# Changes to a minibinder against TIR domain-containing adapter molecule 2

The target is TIR domain-containing adapter molecule 2 from Archelosauria, or possibly one domain of it.

Target sequence: EVHSSDEDPENVFYKFVILHSGNDIDEANRLLHLLQNKFCIKPGIIFAEMPSGRHLLQNLNDAVNRSAWTIILLTEHFLSEAWCEFQSYASLMNALNKQHKYNSVIPLRPLNNPLPREKTPCVLQTINALEEDSPGFAKQVQKIFQESKYRQQKAIWEKERTMLQNQGHA

Starting binder sequence: MSEAERYAEREYRMFLIVLFNLPPSQRQGFARKFLRVFRRMTRGFDPRLVNRYAARARRAARQ

Backbone model:
């Protein structure tokens, strides 16, 4: 049953994870609830709530591997804190450099304390970011978070888990 | 490391993350777009520094 999966966090594959500064937990939660409740895009999670017991780099890698989309919350705090989180990138690049993960990184400027465009990292200026205060926001959200892509990603994640379990016990 | 070098290194590392999240067929086009933004944002920087990172970005996009 779906309820059993939701109660076991090690078995949940998220539609999206929101990567955010530690100072932006409230804004990340607001966006999470907006996407899940208004847009019916679920299940989602914010990075601060992911099951964790280790180093930040392992947690970032896990977040990417257990979600279909990775939302980067672009706030004023992003550069001062998220930069340090991104400096340890080899395993994160490996997690994202898979055919099924292509185009899964979604930068988003929220309503509260958004990082101005001119202060946004060059690479993220090059990608079309979601702008919550844009009239086109709802249309863009619906265009990006397609159920069929989520189901495809989830099926791959489930297959990979099965293969790893068999490899470890074969 | 100078402030300019810290900026360029940060931008390059973030560029790599997004670059490898793209299909290989889209990477060179993305790198060209990135470099237009990067050169605009680094106007006034030492051109040798800017050109060094531009070469690294182009090389990474060919992989």

All structures and outcomes here are computed, and experiments might show something different.

## p.Glu11Met/p.Asn21Leu

Both changes lie in the binder's first helix. Glu11 rests against target Pro121 and Cys122 and hydrogen-bonds to the Cys122 backbone, while Asn21 bonds to the target backbone at Leu96, Lys101 and Asn103 through Val105. Per the model, the pair probably impairs recognition of the target severely.

The mutant cannot be placed reliably, and the starting design remains the incumbent. Lost hydrogen bonding is a likely cause, though this mutant cannot separate the two sites.

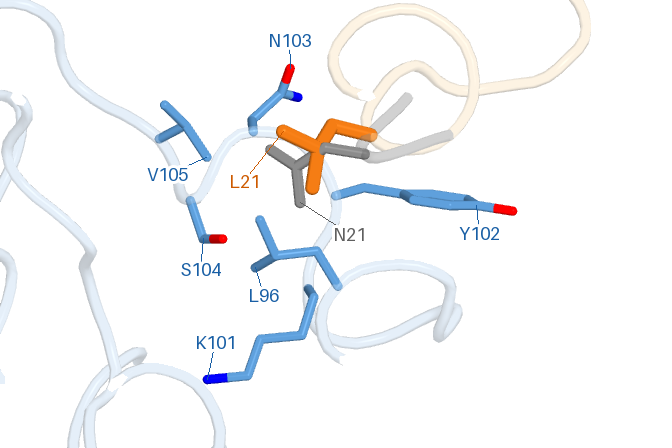
The p.Asn21Leu site, with the old side chain gray, the new one orange, and target Leu96 and Lys101 through Val105 blue. Here and below, any dashes link polar atoms that lie close in one sampled model; only those that persist from model to model count as bonds in the text.

## p.Glu11Leu

Here binder Glu11 alone changes, trading the carboxylate beside target Cys122 for a branched hydrocarbon. If the binder undergoes this change, the complex is expected to form far less readily.

No dependable binding mode emerges, and the change is dropped. Leucine's side chain cannot accept a hydrogen bond, which suggests that the link to the Cys122 backbone anchors the helix.

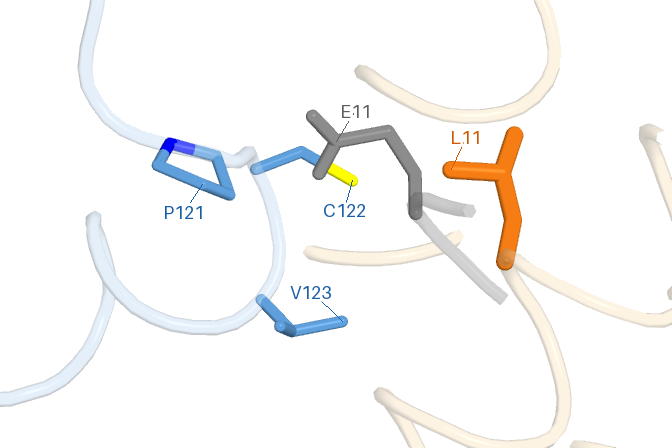
The p.Glu11Leu change beside target Pro121, Cys122 and Val123.

## p.Glu11Lys/p.Lys33Tyr/p.Phe34Tyr

This mutant reverses the binder's charge next to target Cys122 and puts two tyrosines in the second helix, where Lys33 touches target Thr126 and Phe34 covers target Cys122 and Val123. With these changes, predicted affinity falls steeply.

The binder's position becomes uncertain, and the incumbent stays. Lysine cannot replace glutamate as an acceptor either, although the tyrosines may share the blame.

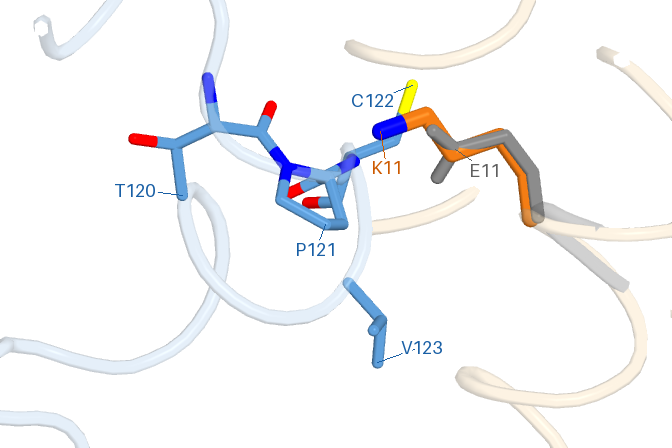
The p.Glu11Lys change, laid onto the earlier pose, near target Thr120 through Val123.

## p.Ala57Met

Ala57, in the binder's third helix, has no lasting contact with the target. In the prediction, the methionine variant seems to bind more strongly than the incumbent, and it takes over.

Met57 makes no steady contact either, but the binder shifts. Its Gln26 reaches target Tyr102 and its Phe34 reaches Thr126, while Glu11, Leu16 and Val18 let go of target Pro121, Met93 and Ile127, respectively. Altered packing among the binder's helices is conceivable, but the contacts do not establish why this helps.

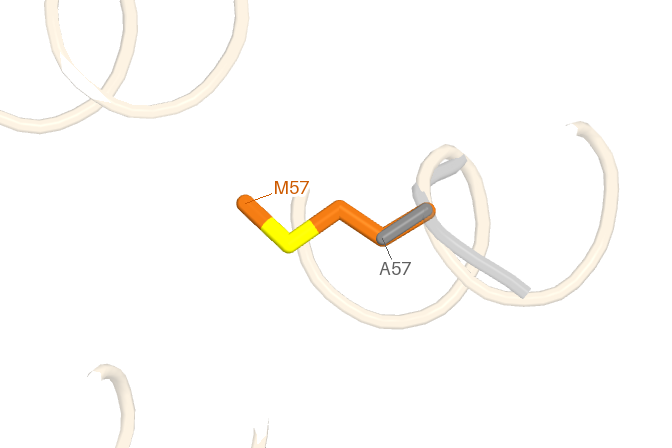
The p.Ala57Met site, with the old binder laid onto the new pose and no target residue near enough to draw.

## p.Tyr7Leu

Tyr7, early in the binder's first helix, only grazes target Cys122. The model indicates that leucine here probably impairs recognition badly, so tyrosine stays.

Leu7 has no persistent target contact, while binder Phe38 gains one with Cys122. These small differences do not explain so large a loss.

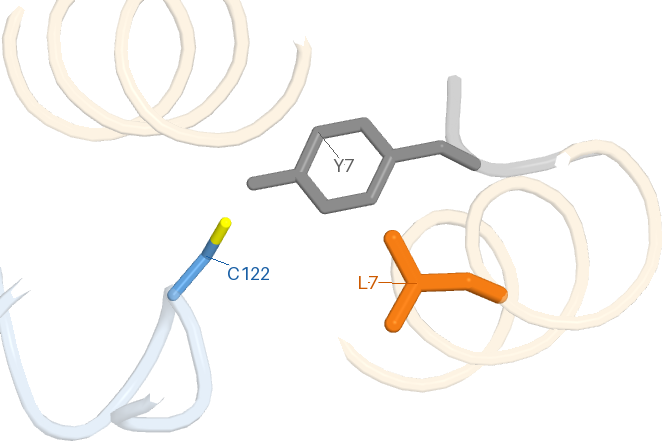
The p.Tyr7Leu change near target Cys122.

## p.Phe15Tyr/p.Gln26Arg

Binder Phe15, in the first helix, has no regular partner on the target, whereas Gln26, in the second, lies against target Tyr102 and hydrogen-bonds to it. With both replaced, the complex is predicted to form more readily, and this mutant becomes the incumbent.

Tyr15 still lacks a partner, and Arg26 keeps the packing but loses the hydrogen bond. Arginine's flat guanidinium group often sits well against aromatic rings, but either change could account for the gain.

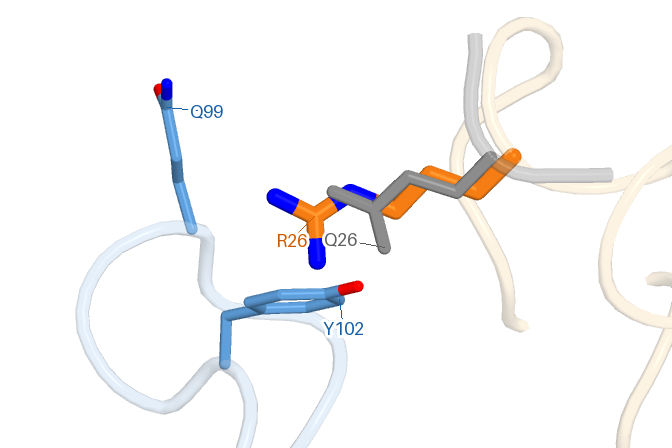
The p.Gln26Arg change with target Gln99 and Tyr102.

## p.Arg6Ala

Arg6, near the start of the binder's first helix, does not consistently touch the target. With alanine there, predicted affinity stays about where it was, and the incumbent is kept.

Ala6 is equally uninvolved, so the long, charged side chain apparently adds little to this interface.

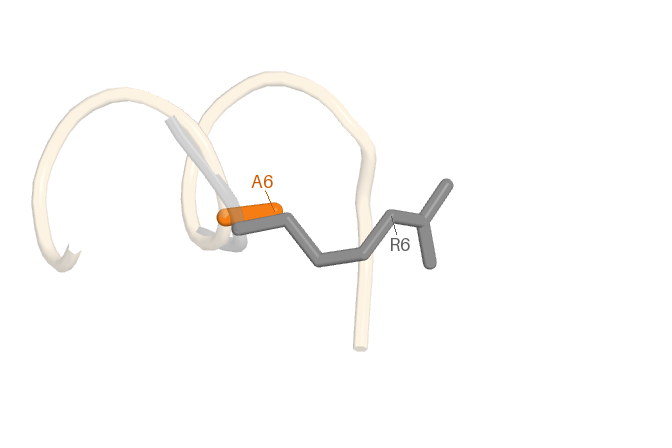
The p.Arg6Ala site, with no target residue close enough to show.

## p.Leu22Thr/p.Pro23Leu/p.Met41Arg

Binder Leu22 and Pro23, in the loop after the first helix, both brush target Asn97. Met41, in the second helix, lies on target Glu118 and Cys122. As modelled, the triple mutant appears to bind far less strongly than the incumbent and is set aside.

The binder moves, bringing the changed loop to target Tyr102, and Arg41 bonds to the target Thr120 backbone. The first helix gains some packing, but binder Arg26 leaves Tyr102 and binder Arg40 loses its hydrogen bond to target Gln125. The rearrangement may cost more than it returns, with no single change identifiable as the cause.

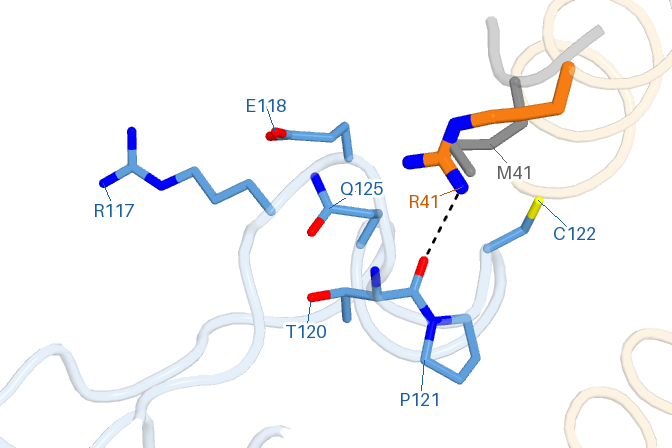
The p.Met41Arg change among target Arg117, Glu118, Thr120, Cys122 and Gln125.

## p.Asn21Ala/p.Leu22Pro/p.Phe38Lys

In the incumbent, Asn21 makes a backbone hydrogen bond to target Asn97, Leu22 skims the same residue, and Phe38, in the second helix, just reaches target Cys122. According to the model, these three changes probably damage recognition heavily.

No convincing complex results, and none is kept. Proline could distort the loop, or lysine could disturb hydrophobic packing, but their effects cannot be separated from that of the alanine.

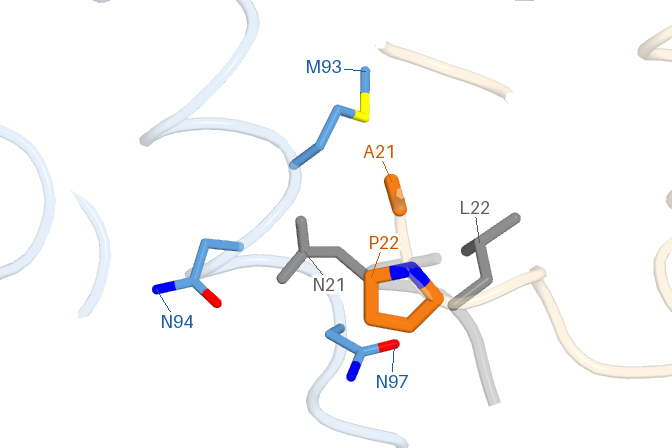
The p.Asn21Ala/p.Leu22Pro changes, laid onto the earlier pose, near target Met93, Asn94 and Asn97.

## p.Glu11Asp

Binder Glu11, still bonded to the target Cys122 backbone, is shortened by one methylene and keeps its charge. After this change, the complex is expected to form much less readily, so glutamate is retained.

Asp11 touches Cys122 without making the hydrogen bond, and a new contact between binder Phe30 and target Thr126 does not compensate. Taken with the earlier replacements, this suggests that the site needs an acceptor with glutamate's reach.

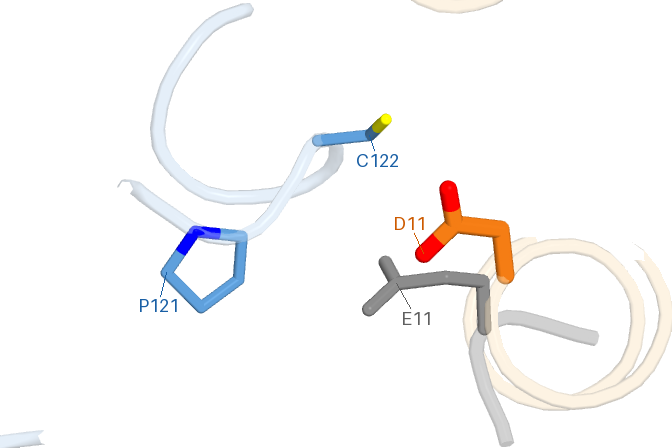
The p.Glu11Asp change beside target Pro121 and Cys122.

## p.Phe30Tyr

Phe30, in the binder's second helix, leans on target Val123. With a hydroxyl added to the ring, computed affinity falls, and the incumbent stands.

Tyr30 leaves Val123 to touch and hydrogen-bond with target Thr126. The binder shifts, and its Met14 loses contact with target Tyr89. The new polar bond seems a poor exchange for that nonpolar packing.

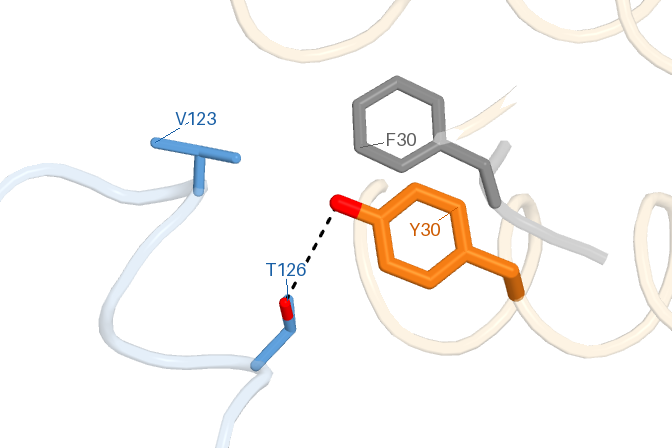
The p.Phe30Tyr change with target Val123 and Thr126.

## p.Phe34Asn

One turn along, binder Phe34 spans target Cys122, Val123 and Thr126. The asparagine variant seems, in the model, to bind less strongly than the incumbent and is not carried forward.

Asn34 hydrogen-bonds to Thr126 and the Val123 backbone but packs only against Thr126. The binder resettles, gaining contacts along its first helix while losing those with target Tyr89, Tyr102 and Glu118. A small amide probably cannot replace the ring's broad hydrophobic cover.

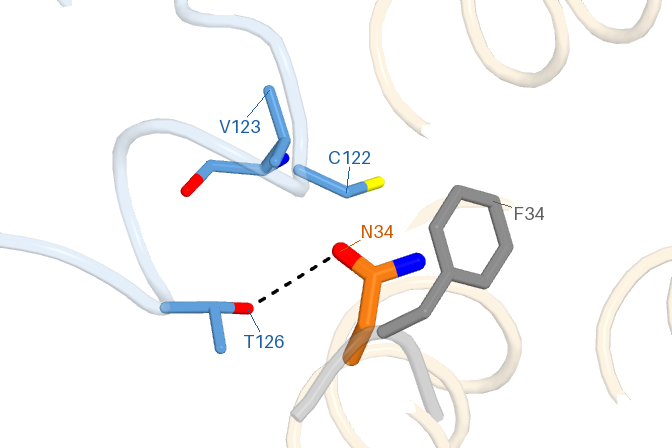
The p.Phe34Asn change facing target Cys122, Val123 and Thr126.

## p.Leu22Ala/p.Arg26Ala/p.Phe34Leu

Three binder side chains shrink: Leu22 at the edge of target Asn97, Arg26 on Tyr102, and Phe34 over Cys122, Val123 and Thr126. Per the model, the combination probably weakens recognition greatly, and it is discarded.

The mutant has no well-defined placement. Trimming separate contact patches together may remove too much surface, so this does not show whether leucine alone would serve at position 34.

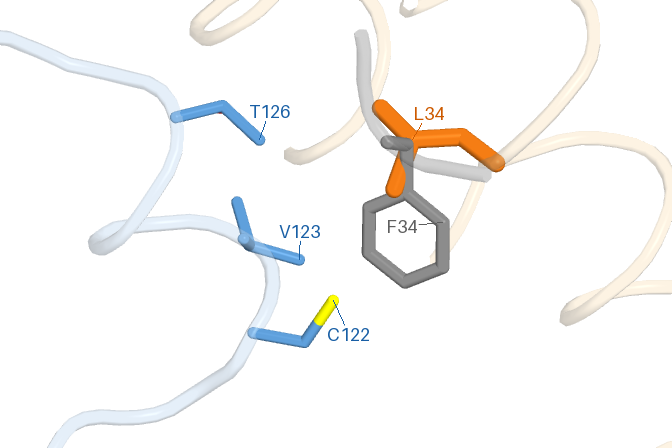
The p.Phe34Leu change near target Cys122, Val123 and Thr126.

## p.Met14Asp/p.Pro24Arg/p.Ala31Leu

Met14, in the binder's first helix, sits against target Tyr89, while Pro24 and Ala31, in its second, have no stable target contacts. If the binder takes all three changes, the complex is predicted to form more readily. This mutant is the new incumbent.

Asp14 hydrogen-bonds to target Trp83 and Gln87 and nestles against Trp83 and Val123, and binder Val37 picks up target Thr126. Indole and amide donors suit a carboxylate, which makes Asp14 a tempting explanation. Arg24 and Leu31 make no steady target contact but could contribute through the fold, so the credit belongs to the set.

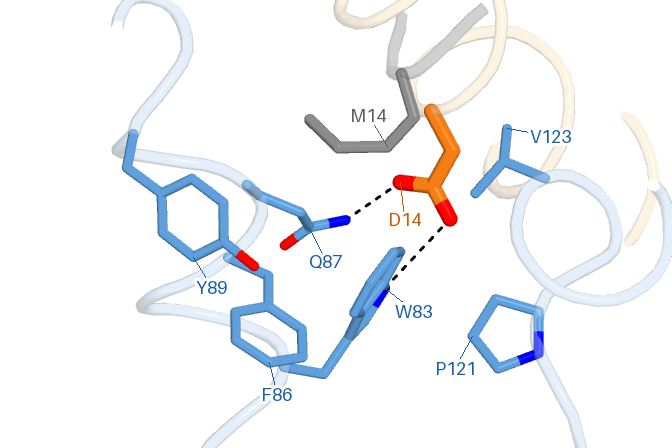
The p.Met14Asp change among target Trp83, Gln87, Tyr89 and Val123.

## p.Val18Arg/p.Val37His

Binder Val18, in the first helix, meets target Val123, and Val37, in the second, meets target Cys122, Gln125 and Thr126. With both changed, predicted affinity drops sharply, and the valines stay.

The model finds no trustworthy arrangement. Larger, polar side chains probably fit poorly against this largely nonpolar patch, though either change might dominate.

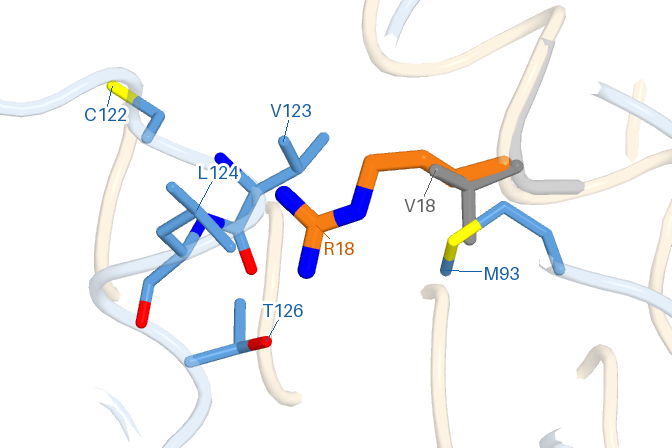
The p.Val18Arg change, laid onto the earlier pose, near target Met93, Cys122, Val123, Leu124 and Thr126.

## p.Phe34Arg

Binder Phe34, still covering target Cys122, Val123 and Thr126, becomes arginine. This variant is predicted to bind far less strongly than the incumbent and is rejected.

Its position on the target is unresolved. As with asparagine, lost hydrophobic cover is a likely cause, and arginine's length and charge may add to the penalty.

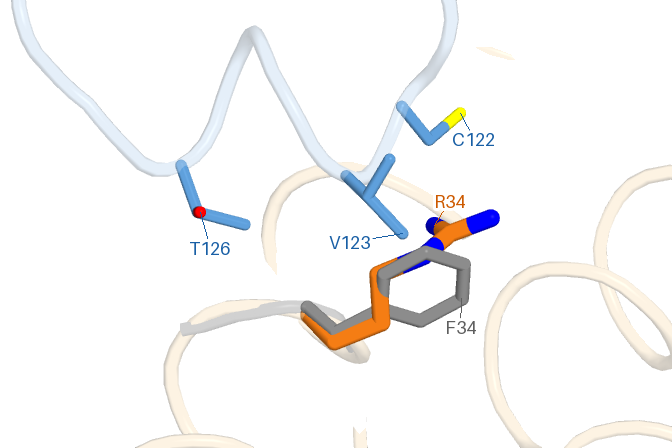
The p.Phe34Arg change, laid onto the earlier pose, against target Cys122, Val123 and Thr126.

## The final design and what the predictions favor

The best design carries p.Met14Asp/p.Phe15Tyr/p.Pro24Arg/p.Gln26Arg/p.Ala31Leu/p.Ala57Met. It is predicted to bind far better than the starting design, with a confidently modelled interface.

Final binder sequence: MSEAERYAEREYRDYLIVLFNLPRSRRQGFLRKFLRVFRRMTRGFDPRLVNRYAARMRRAARQ

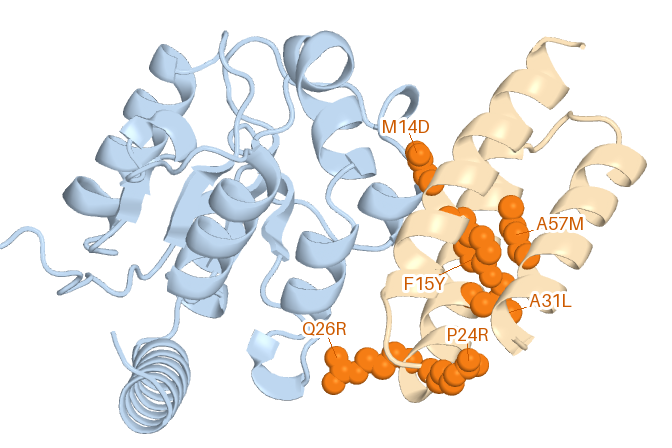
The final complex, with the target pale blue, the binder pale orange, and side chains that differ from the start as orange spheres.

The predictions favor a binder whose first two helices close around target Cys122, Val123 and Thr126. The clearest preferences on the binder are glutamate at 11, long enough to bond to the Cys122 backbone, and phenylalanine at 34, flanked by the compact, nonpolar Val18 and Val37. Around this center, binder Asp14 bonds to target Trp83 and Gln87, Arg26 lies on Tyr102, and Met41 covers Glu118 and Cys122. The evidence for those three residues and the valines comes only from combined changes.

The predictions also favor Tyr7, Phe30 and Met57 in the binder, although none makes a steady contact in the final complex. They argue against shortening Glu11 or removing its carboxylate, crowding the Val123 patch with charged side chains, and trading the aromatic packing of binder positions 30 and 34 for new hydrogen bonds.